Side-chain swaps in a minibinder against V-type ATP synthase subunit F

A phenylalanine projects from a helix of the target, subunit F of a V-type ATP synthase from Chloroflexota. Around it lie nonpolar strand residues, a loop carrying an aspartate, and a helical stretch rich in arginine and methionine. The binder is a 63-residue protein with three helices. Every structure and outcome here comes from a predictive model, and none from a binding experiment.

Target sequence: MARITVITTSDLAPGFRLTGARVLVADDAARAERLLRQELEEGRPGIIALLEPFYHALPEDLLHRIQTEYEPLVMPLPDGLPGRGQIARRQRLAEMMRRVIGYSLTFRGEEA

Starting binder: NSFSEFGESGEDKIEKFKLIYKFLTVVKELLKMLRETKDKKEKKEIEKKIEELAEEFKEEFGN

The predicted pose of the binder on its target:
């Protein structure tokens, strides 16, 4: 029941595949929309995650459907973390992992 | 009854989906960081973190 599907670009797809999630590859918004529509036609319960630029490029009729029809749950993966510079981004990411998912990760040089 | 959108078993599934979203968000950001990083040492460090996180996700949520 908890099917996890990720619609992502070819350069990110190998990383998502390491998670064990089902990965559908789209390198443009038109293909991402077609894949999403196919998944919605199947109507499987679970999560469909897609990159935020693809989400915002969806036609209004489809956006309305996924925002009002909550099965499967369709969600955008954010296009960035708040903050500027690499050090701030690393610290933000490590804190997010610790606080939100209870996973303790540190980047080398965290005190610097 | 309309409090459960993800099935009848309830809160464990909802919390699991929220955690999945957060894991996937972190994985995406690590992958973007890897793409933007030029230094070989930093790239290897980021790759190792991605592999560790992905393995934890698979153990927690994989089939």
């Amino acid at each position: 029941m908890a099917r996890i599907t990720v619609i992502t670009t070819s350069d990110l797809a190998p990383g998502f595949r390491l998670t064990g999630a089902r990965v559908l590859v789209a390198d443009d918004a038109a293909r991402a929309e077609r894949l999403l529509r196919q998944e919605l036609e199947e109507g499987r319960p679970g999560i469909i995650a897609l990159l935020e630029p693809f989400y915002h490029a969806l036609p209004e009729d489809l956006l309305h459907r996924i925002q009002t029809e909550y099965e499967p749950l369709v969600m955008p993966l954010p296009d960035g973390l708040p903050g500027r510079g690499q050090i701030a981004r690393r610290q933000r990411l490590a804190e997010m992992m610790r606080r939100v998912i209870g996973y303790s990760l540190t980047f080398r040089g965290e005190e610097a | 009854n309309s409090f459960s959108e993800f099935g009848e078993s309830g809160e464990d599934k909802i919390e699991k989906f929220k955690l999945i979203y957060k894991f996937l968000t972190v994985v995406k950001e690590l992958l973007k960081m890897l793409r933007e990083t030029k230094d070989k040492k930093e790239k290897k460090e980021i790759e190792k973190k991605i592999e560790e996180l992905a393995e934890e996700f698979k153990e927690e949520f994989g089939n």

Each trial is compared with the parent, the best design up to that point. All swaps are in the binder, and residues of the target are identified as such.

1. Problem: What happens with arginine in place of both Lys32, in the second helix, and Glu45, in the third? Solution: The pair is computed to be strongly unfavorable, and the parent stays. Lys32 forms a salt bridge and a backbone hydrogen bond with target Asp79, while Glu45 rests against target Arg108. The variant has no reliable placement. Charge reversal beside Arg108 could cause repulsion, but either swap may be responsible.

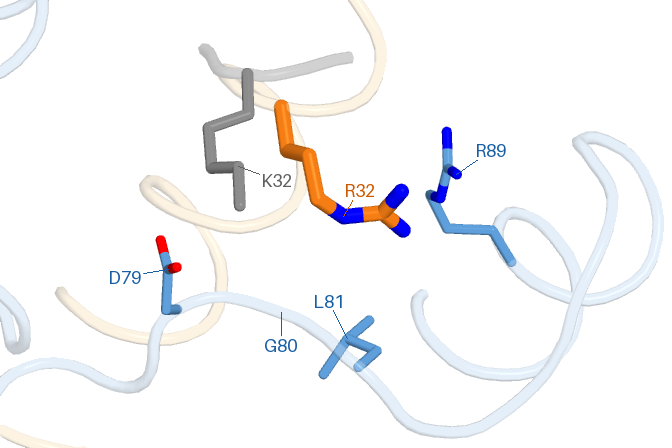
Arginine in place of Lys32, overlaid on the parent's pose near target Asp79 and Arg89, with the old side chain gray, the new one orange and target residues blue. The close-ups each come from a single predicted structure, whose polar contacts are dashed; some don't hold up in repeat predictions, and the text doesn't count them.

2. Problem: How does asparagine in place of Glu29, in the second helix, fare? Solution: It is computed to be about neutral and is not kept. Glu29 touches target Gly80 and Leu81 and hydrogen-bonds to the Gly80 backbone. Asparagine retains that bond, adds one to the backbone of target Pro78, and trades Leu81 for target Leu93. The negative charge seems dispensable here.

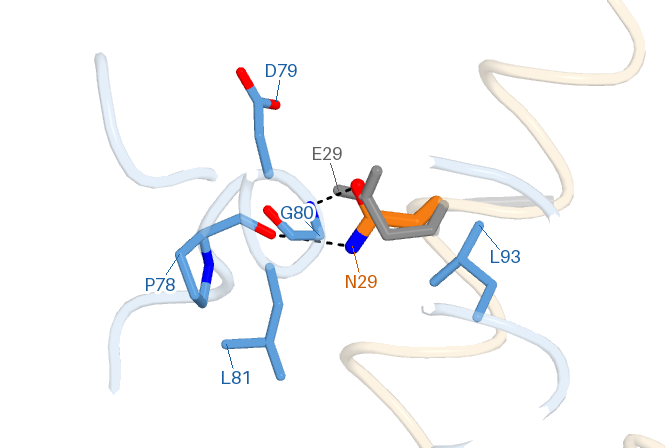
Asparagine in place of Glu29, with target Pro78, Gly80, Leu81 and Leu93.

3. Problem: What follows from lysine in place of Tyr21, glutamate in place of Leu53 and tryptophan in place of Phe57? Solution: This is a far poorer predicted binder, and it is dropped. Tyr21, in the second helix, covers target Met75 and Pro78. From the third helix, Leu53 meets target Met97, and Phe57 meets target Ile4 and Thr19. The model cannot place the variant confidently, perhaps because charges and a larger ring disrupt these largely nonpolar contacts.

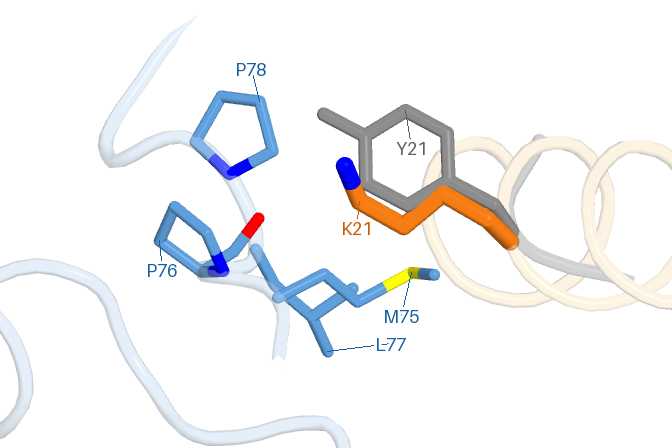
Lysine in place of Tyr21, overlaid on the parent's pose beside target Met75 and Pro78.

4. Problem: What is the effect of methionine in place of Phe23, in the second helix? Solution: The swap is computed to be favorable and gives a new parent. The ring lies against target Ile101, whereas methionine lies against target Val100, and binder Glu29 loses touch with target Leu81. A flexible nonpolar chain may fit this helical surface more easily, though the contacts alone do not explain the gain.

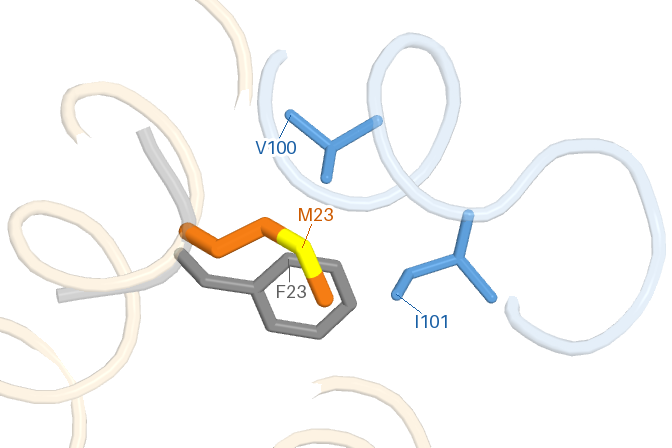
Methionine in place of Phe23, with target Val100 and Ile101.

5. Problem: What about aspartate in place of Glu29, with glutamate in place of Lys49 in the third helix? Solution: Predicted binding hardly changes, so the parent stands. Aspartate gives up the packing and backbone hydrogen bond at target Gly80 and touches target Leu81 instead. Lys49 lies along target Met97 and Phe107, while glutamate only grazes Met97. The lost contacts appear to matter little, unless the swaps offset each other.

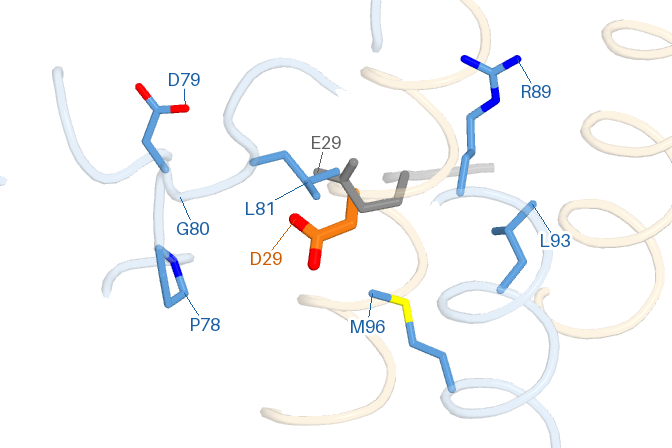
Aspartate in place of Glu29, with target Gly80, Leu81 and neighboring residues.

6. Problem: How does the design respond to methionine in place of Leu24 and aspartate in place of Glu42? Solution: It becomes a much poorer predicted binder and is set aside. Leu24, in the second helix, nestles against target Phe16 and Leu77, and Glu42, in the third, pairs with target Arg90. No dependable pose emerges. Both swaps preserve chemical character, so shape or reach may matter at one or both positions.

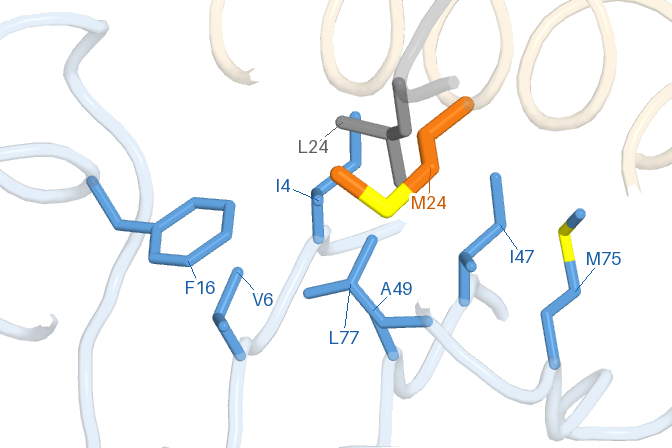
Methionine in place of Leu24, among target Val6, Phe16 and Leu77.

7. Problem: What comes of arginine in place of Glu42 and proline in place of Lys58, both in the third helix? Solution: The combination is computed to be highly unfavorable and is discarded. In the parent, Glu42 bridges to target Arg90 and Lys58 touches target Thr19; the variant's position is uncertain. Arginine would face a like charge, and proline lacks the backbone hydrogen a helix needs, so either could be at fault.

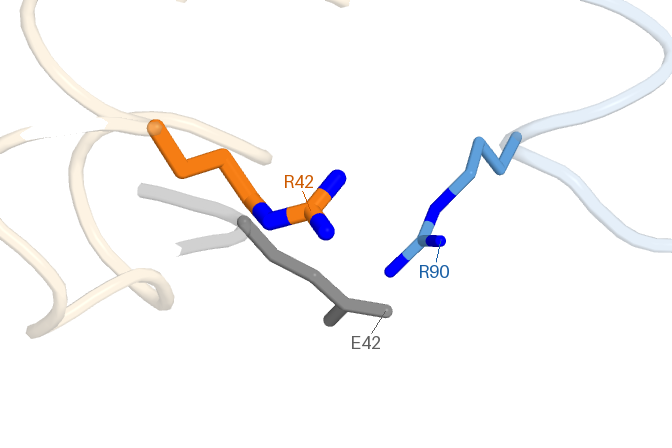
Arginine in place of Glu42, with target Arg90.

8. Problem: How do aspartate in place of Glu36, in the second helix, and tryptophan in place of Phe57 perform? Solution: A far poorer predicted binder results, leaving the parent unchanged. Glu36 makes a salt bridge with target Arg89, and Phe57 sits on target Ile4 and Thr19. As in trial 3, a variant carrying this tryptophan finds no convincing pose. Crowding is plausible, but the shortened acid could also contribute.

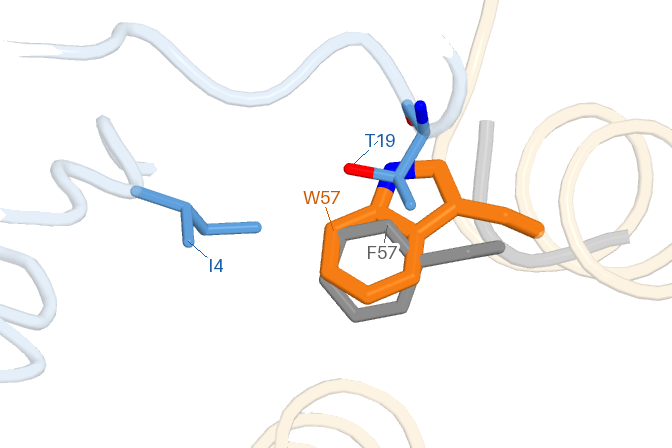
Tryptophan in place of Phe57, with target Ile4 and Thr19.

9. Problem: What happens with methionine in place of Leu31, in the second helix, aspartate in place of Glu42 and leucine in place of Phe57? Solution: These swaps are computed to be very unfavorable and are not carried forward. The binder shifts on the target. Methionine keeps Leu31's contacts with target Leu12 and Gly15 but exchanges target Phe16 for Pro14. Aspartate loses the bridge to target Arg90, and leucine holds target Thr19 but not Ile4. Fresh contacts from binder Tyr21 and Val27 apparently cannot compensate.

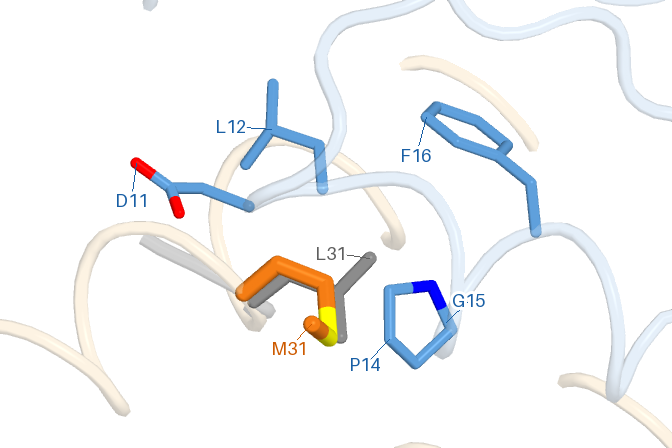
Methionine in place of Leu31, with target Leu12, Pro14, Gly15 and Phe16.

10. Problem: Along the second helix, what follows from tyrosine in place of Glu29, methionine in place of Leu30 and glutamate in place of Met33? Solution: The result is a better predicted binder, and all three swaps enter the parent. Tyrosine forgoes the backbone bond to target Gly80 but spreads over target Pro78, Gly80, Leu81, Leu93 and Met96. Position 30 moves from target Leu93 to Met97. Glu33 keeps the old methionine's contact with Leu93 and adds salt bridges to target Arg89 and Arg90, while binder Glu36 loses its bridge to Arg89. Broader packing and matched charges probably help, though no swap can be credited alone.

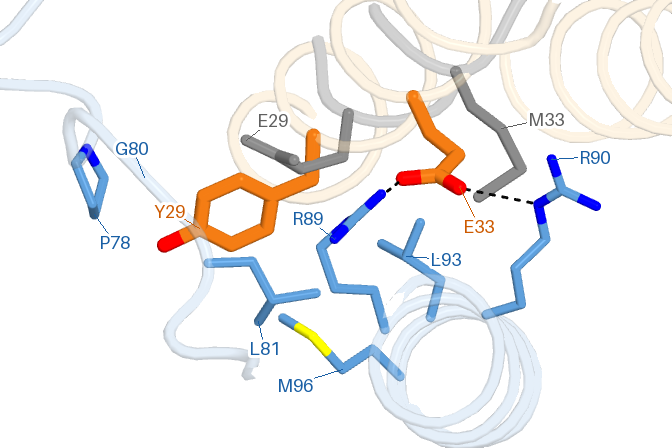
Tyrosine in place of Glu29 and glutamate in place of Met33, with target Pro78, Leu81, Arg89, Arg90, Leu93 and Met96.

11. Problem: How does the binder fare with isoleucine in place of Lys16, lysine in place of Glu42 and alanine in place of Glu60? Solution: The set is computed to be strongly unfavorable, and the parent remains. Lys16, in the second helix, only brushes target Phe107, while Glu60, in the third, packs against it. Glu42 pairs with target Arg90. The variant cannot be positioned reliably. Losing that pairing is a likely factor, although Glu42 is never changed on its own.

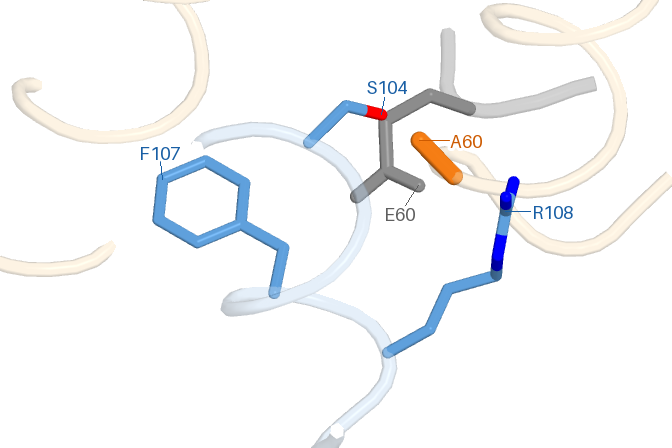
Alanine in place of Glu60, overlaid on the parent's pose near target Ser104, Phe107 and Arg108.

12. Problem: What is the effect of valine in place of Ile20, lysine in place of Ile50 and proline in place of Leu53? Solution: They yield a much poorer predicted binder, which is dropped. Ile20, in the second helix, meets target Ile4 and Ile47. In the third helix, Ile50 just skims target Leu18, and Leu53 skims target Met97, Val100 and Ile101. With no trustworthy pose, the cause is uncertain: valine may leave a gap, or lysine and proline may disturb the binder's fold.

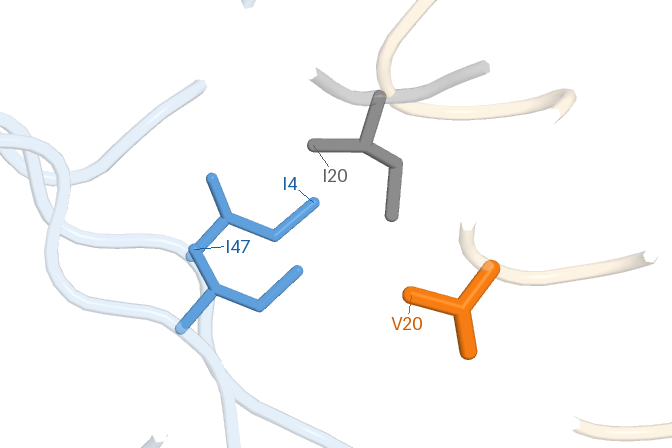
Valine in place of Ile20, overlaid on the parent's pose beside target Ile4 and Ile47.

13. Problem: What comes of glutamine in place of Leu24, isoleucine in place of Leu31 and tyrosine in place of Leu53? Solution: Together they are computed to be highly unfavorable, and none is kept. Leu24 contacts target Val6, Phe16 and Leu77, Leu31 contacts target Leu12, Gly15 and Phe16, and Leu53 makes only glancing contact. The model settles on no clear arrangement. Polarity or altered shape around Phe16 could explain this, as could the bulky tyrosine.

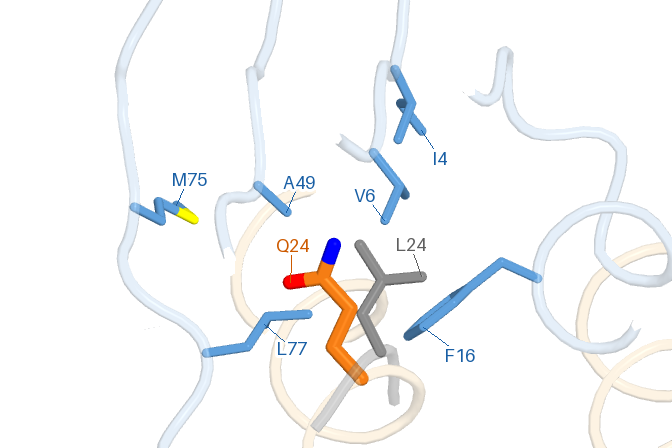
Glutamine in place of Leu24, overlaid on the parent's pose among target Val6, Phe16 and Leu77.

14. Problem: What does serine in place of Thr25, in the second helix, do? Solution: It makes a far poorer predicted binder, so threonine stays. Both residues touch target Pro78, but the pose shifts with serine. Binder Lys28 gains target Leu77, while binder Leu19 loses target Tyr103, Ser104 and Phe107. Threonine's methyl group may help seat the whole helix, which would explain effects so far away.

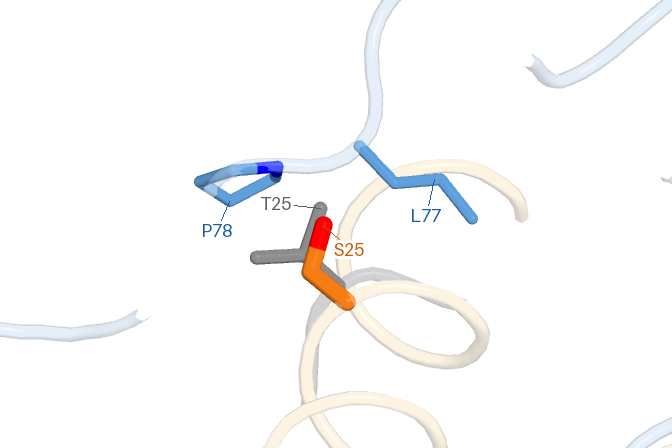
Serine in place of Thr25, with target Leu77 and Pro78.

15. Problem: How do phenylalanine in place of Ser2, in the first helix, and leucine in place of Val27, in the second, perform? Solution: The pair is computed to be favorable, and both are carried forward. Position 2 has no persistent target contact before or after. Valine touches target Phe16 and Thr19, leucine only Phe16. Binder Glu36 regains target Arg89, and binder Tyr21 loses target Leu77. Leucine's greater helix preference might help, but the contacts offer no clear explanation.

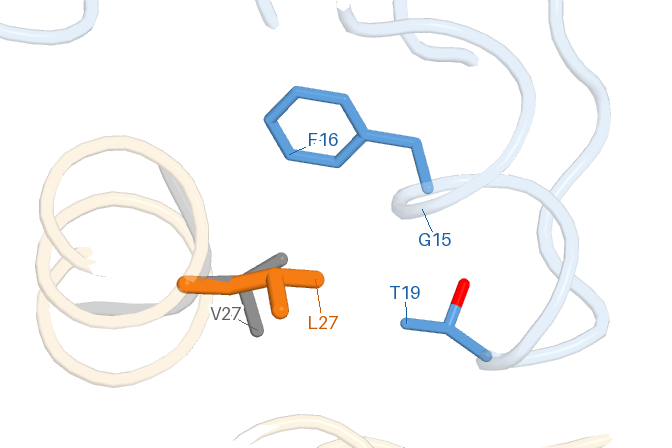
Leucine in place of Val27, with target Gly15, Phe16 and Thr19.

16. Problem: What follows from phenylalanine in place of Tyr21, isoleucine in place of Met30 and glutamine in place of Glu60? Solution: The net effect is computed to be roughly neutral, and the parent is retained. Phenylalanine keeps target Met75 and Pro78 and adds target Leu77. Isoleucine keeps target Leu93 but loses Met97. Glutamine gives up the salt bridge to target Arg108 while touching it and Phe107. Gains and losses may cancel, and the tyrosine hydroxyl seems inessential.

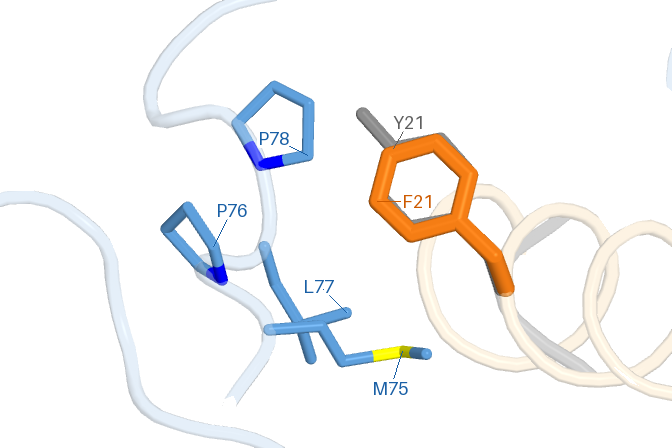
Phenylalanine in place of Tyr21, with target Met75, Leu77 and Pro78.

17. Problem: What happens with leucine in place of Phe3, in the first helix? Solution: The predicted binder is about as good as the parent, which stays. Neither side chain makes lasting contact with the target, so the swap probably leaves the interface undisturbed.

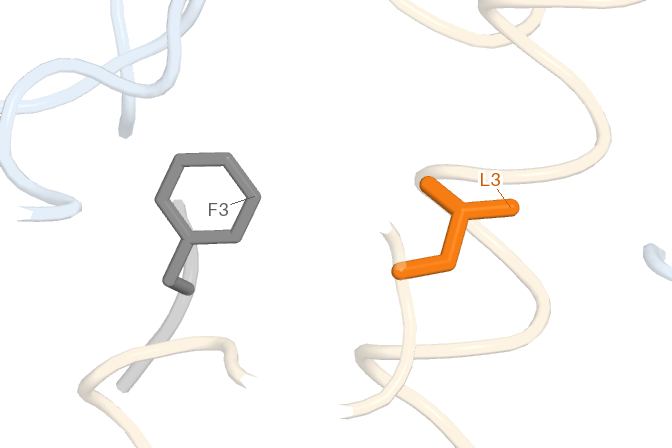
Leucine in place of Phe3, with the old binder overlaid on the new pose and no target residue close enough to draw.

18. Problem: How does leucine in place of Lys28, in the second helix, fare? Solution: This swap is computed to be favorable and is kept. Lysine lies against target Phe16 and Leu51, bonds to the backbone of target Pro78 and Asp79, and forms a salt bridge with Asp79. Leucine sheds the polar interactions, retains the packing and adds target Leu77; binder Glu36 again loses target Arg89. Filling this greasy recess seems worth more than the charge, perhaps because binder Lys32 still pairs with Asp79.

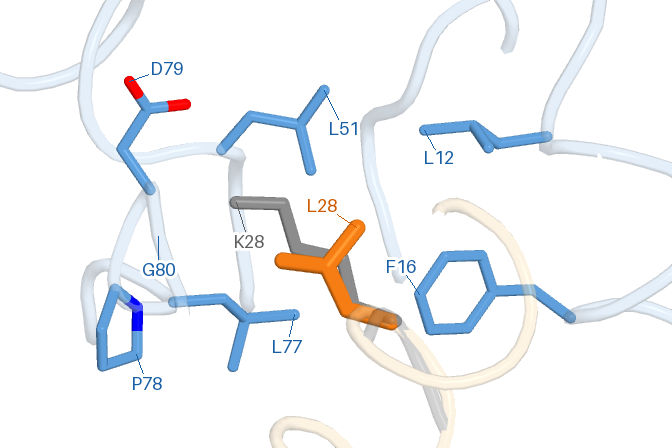
Leucine in place of Lys28, with target Phe16, Leu51, Leu77 and Asp79.

The best design overall combines the swaps of trials 4, 10, 15 and 18. It is a far better predicted binder than the starting design, and its interface is modelled with confidence.

Final binder: NFFSEFGESGEDKIEKFKLIYKMLTVLLYMLKELRETKDKKEKKEIEKKIEELAEEFKEEFGN

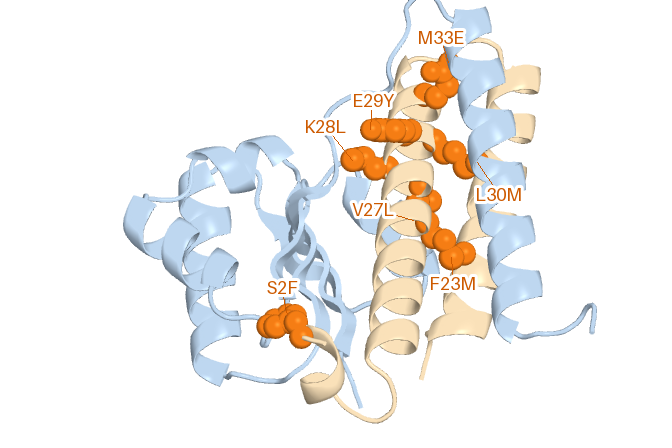
The final complex, with the target pale blue, the binder pale orange and side chains that differ from the start as orange spheres.

For this target, the predictions favor a largely nonpolar second helix, with leucines at binder positions 24, 27, 28 and 31 surrounding target Phe16. Binder Ile20 and Phe57 cover target Ile4. Near target Pro78, the favored binder residues are an aromatic ring at 21, threonine at 25 and, in the combination tried, tyrosine at 29. Flexible methionine at binder position 23 suits target Val100.

The favored design surrounds this core with complementary charges: binder Lys32 against target Asp79, Arg35 against target Asp11, Glu33 and Glu42 against target Arg90, and Glu56 and Glu60 against target Arg108.

The predictions argue most directly against trimming binder Thr25 to serine. With less certainty, since these swaps come in groups, they also discourage shortening or reversing the acid at binder position 42, replacing Leu24, Leu31 or Leu53, resizing Phe57, and putting proline in the third helix.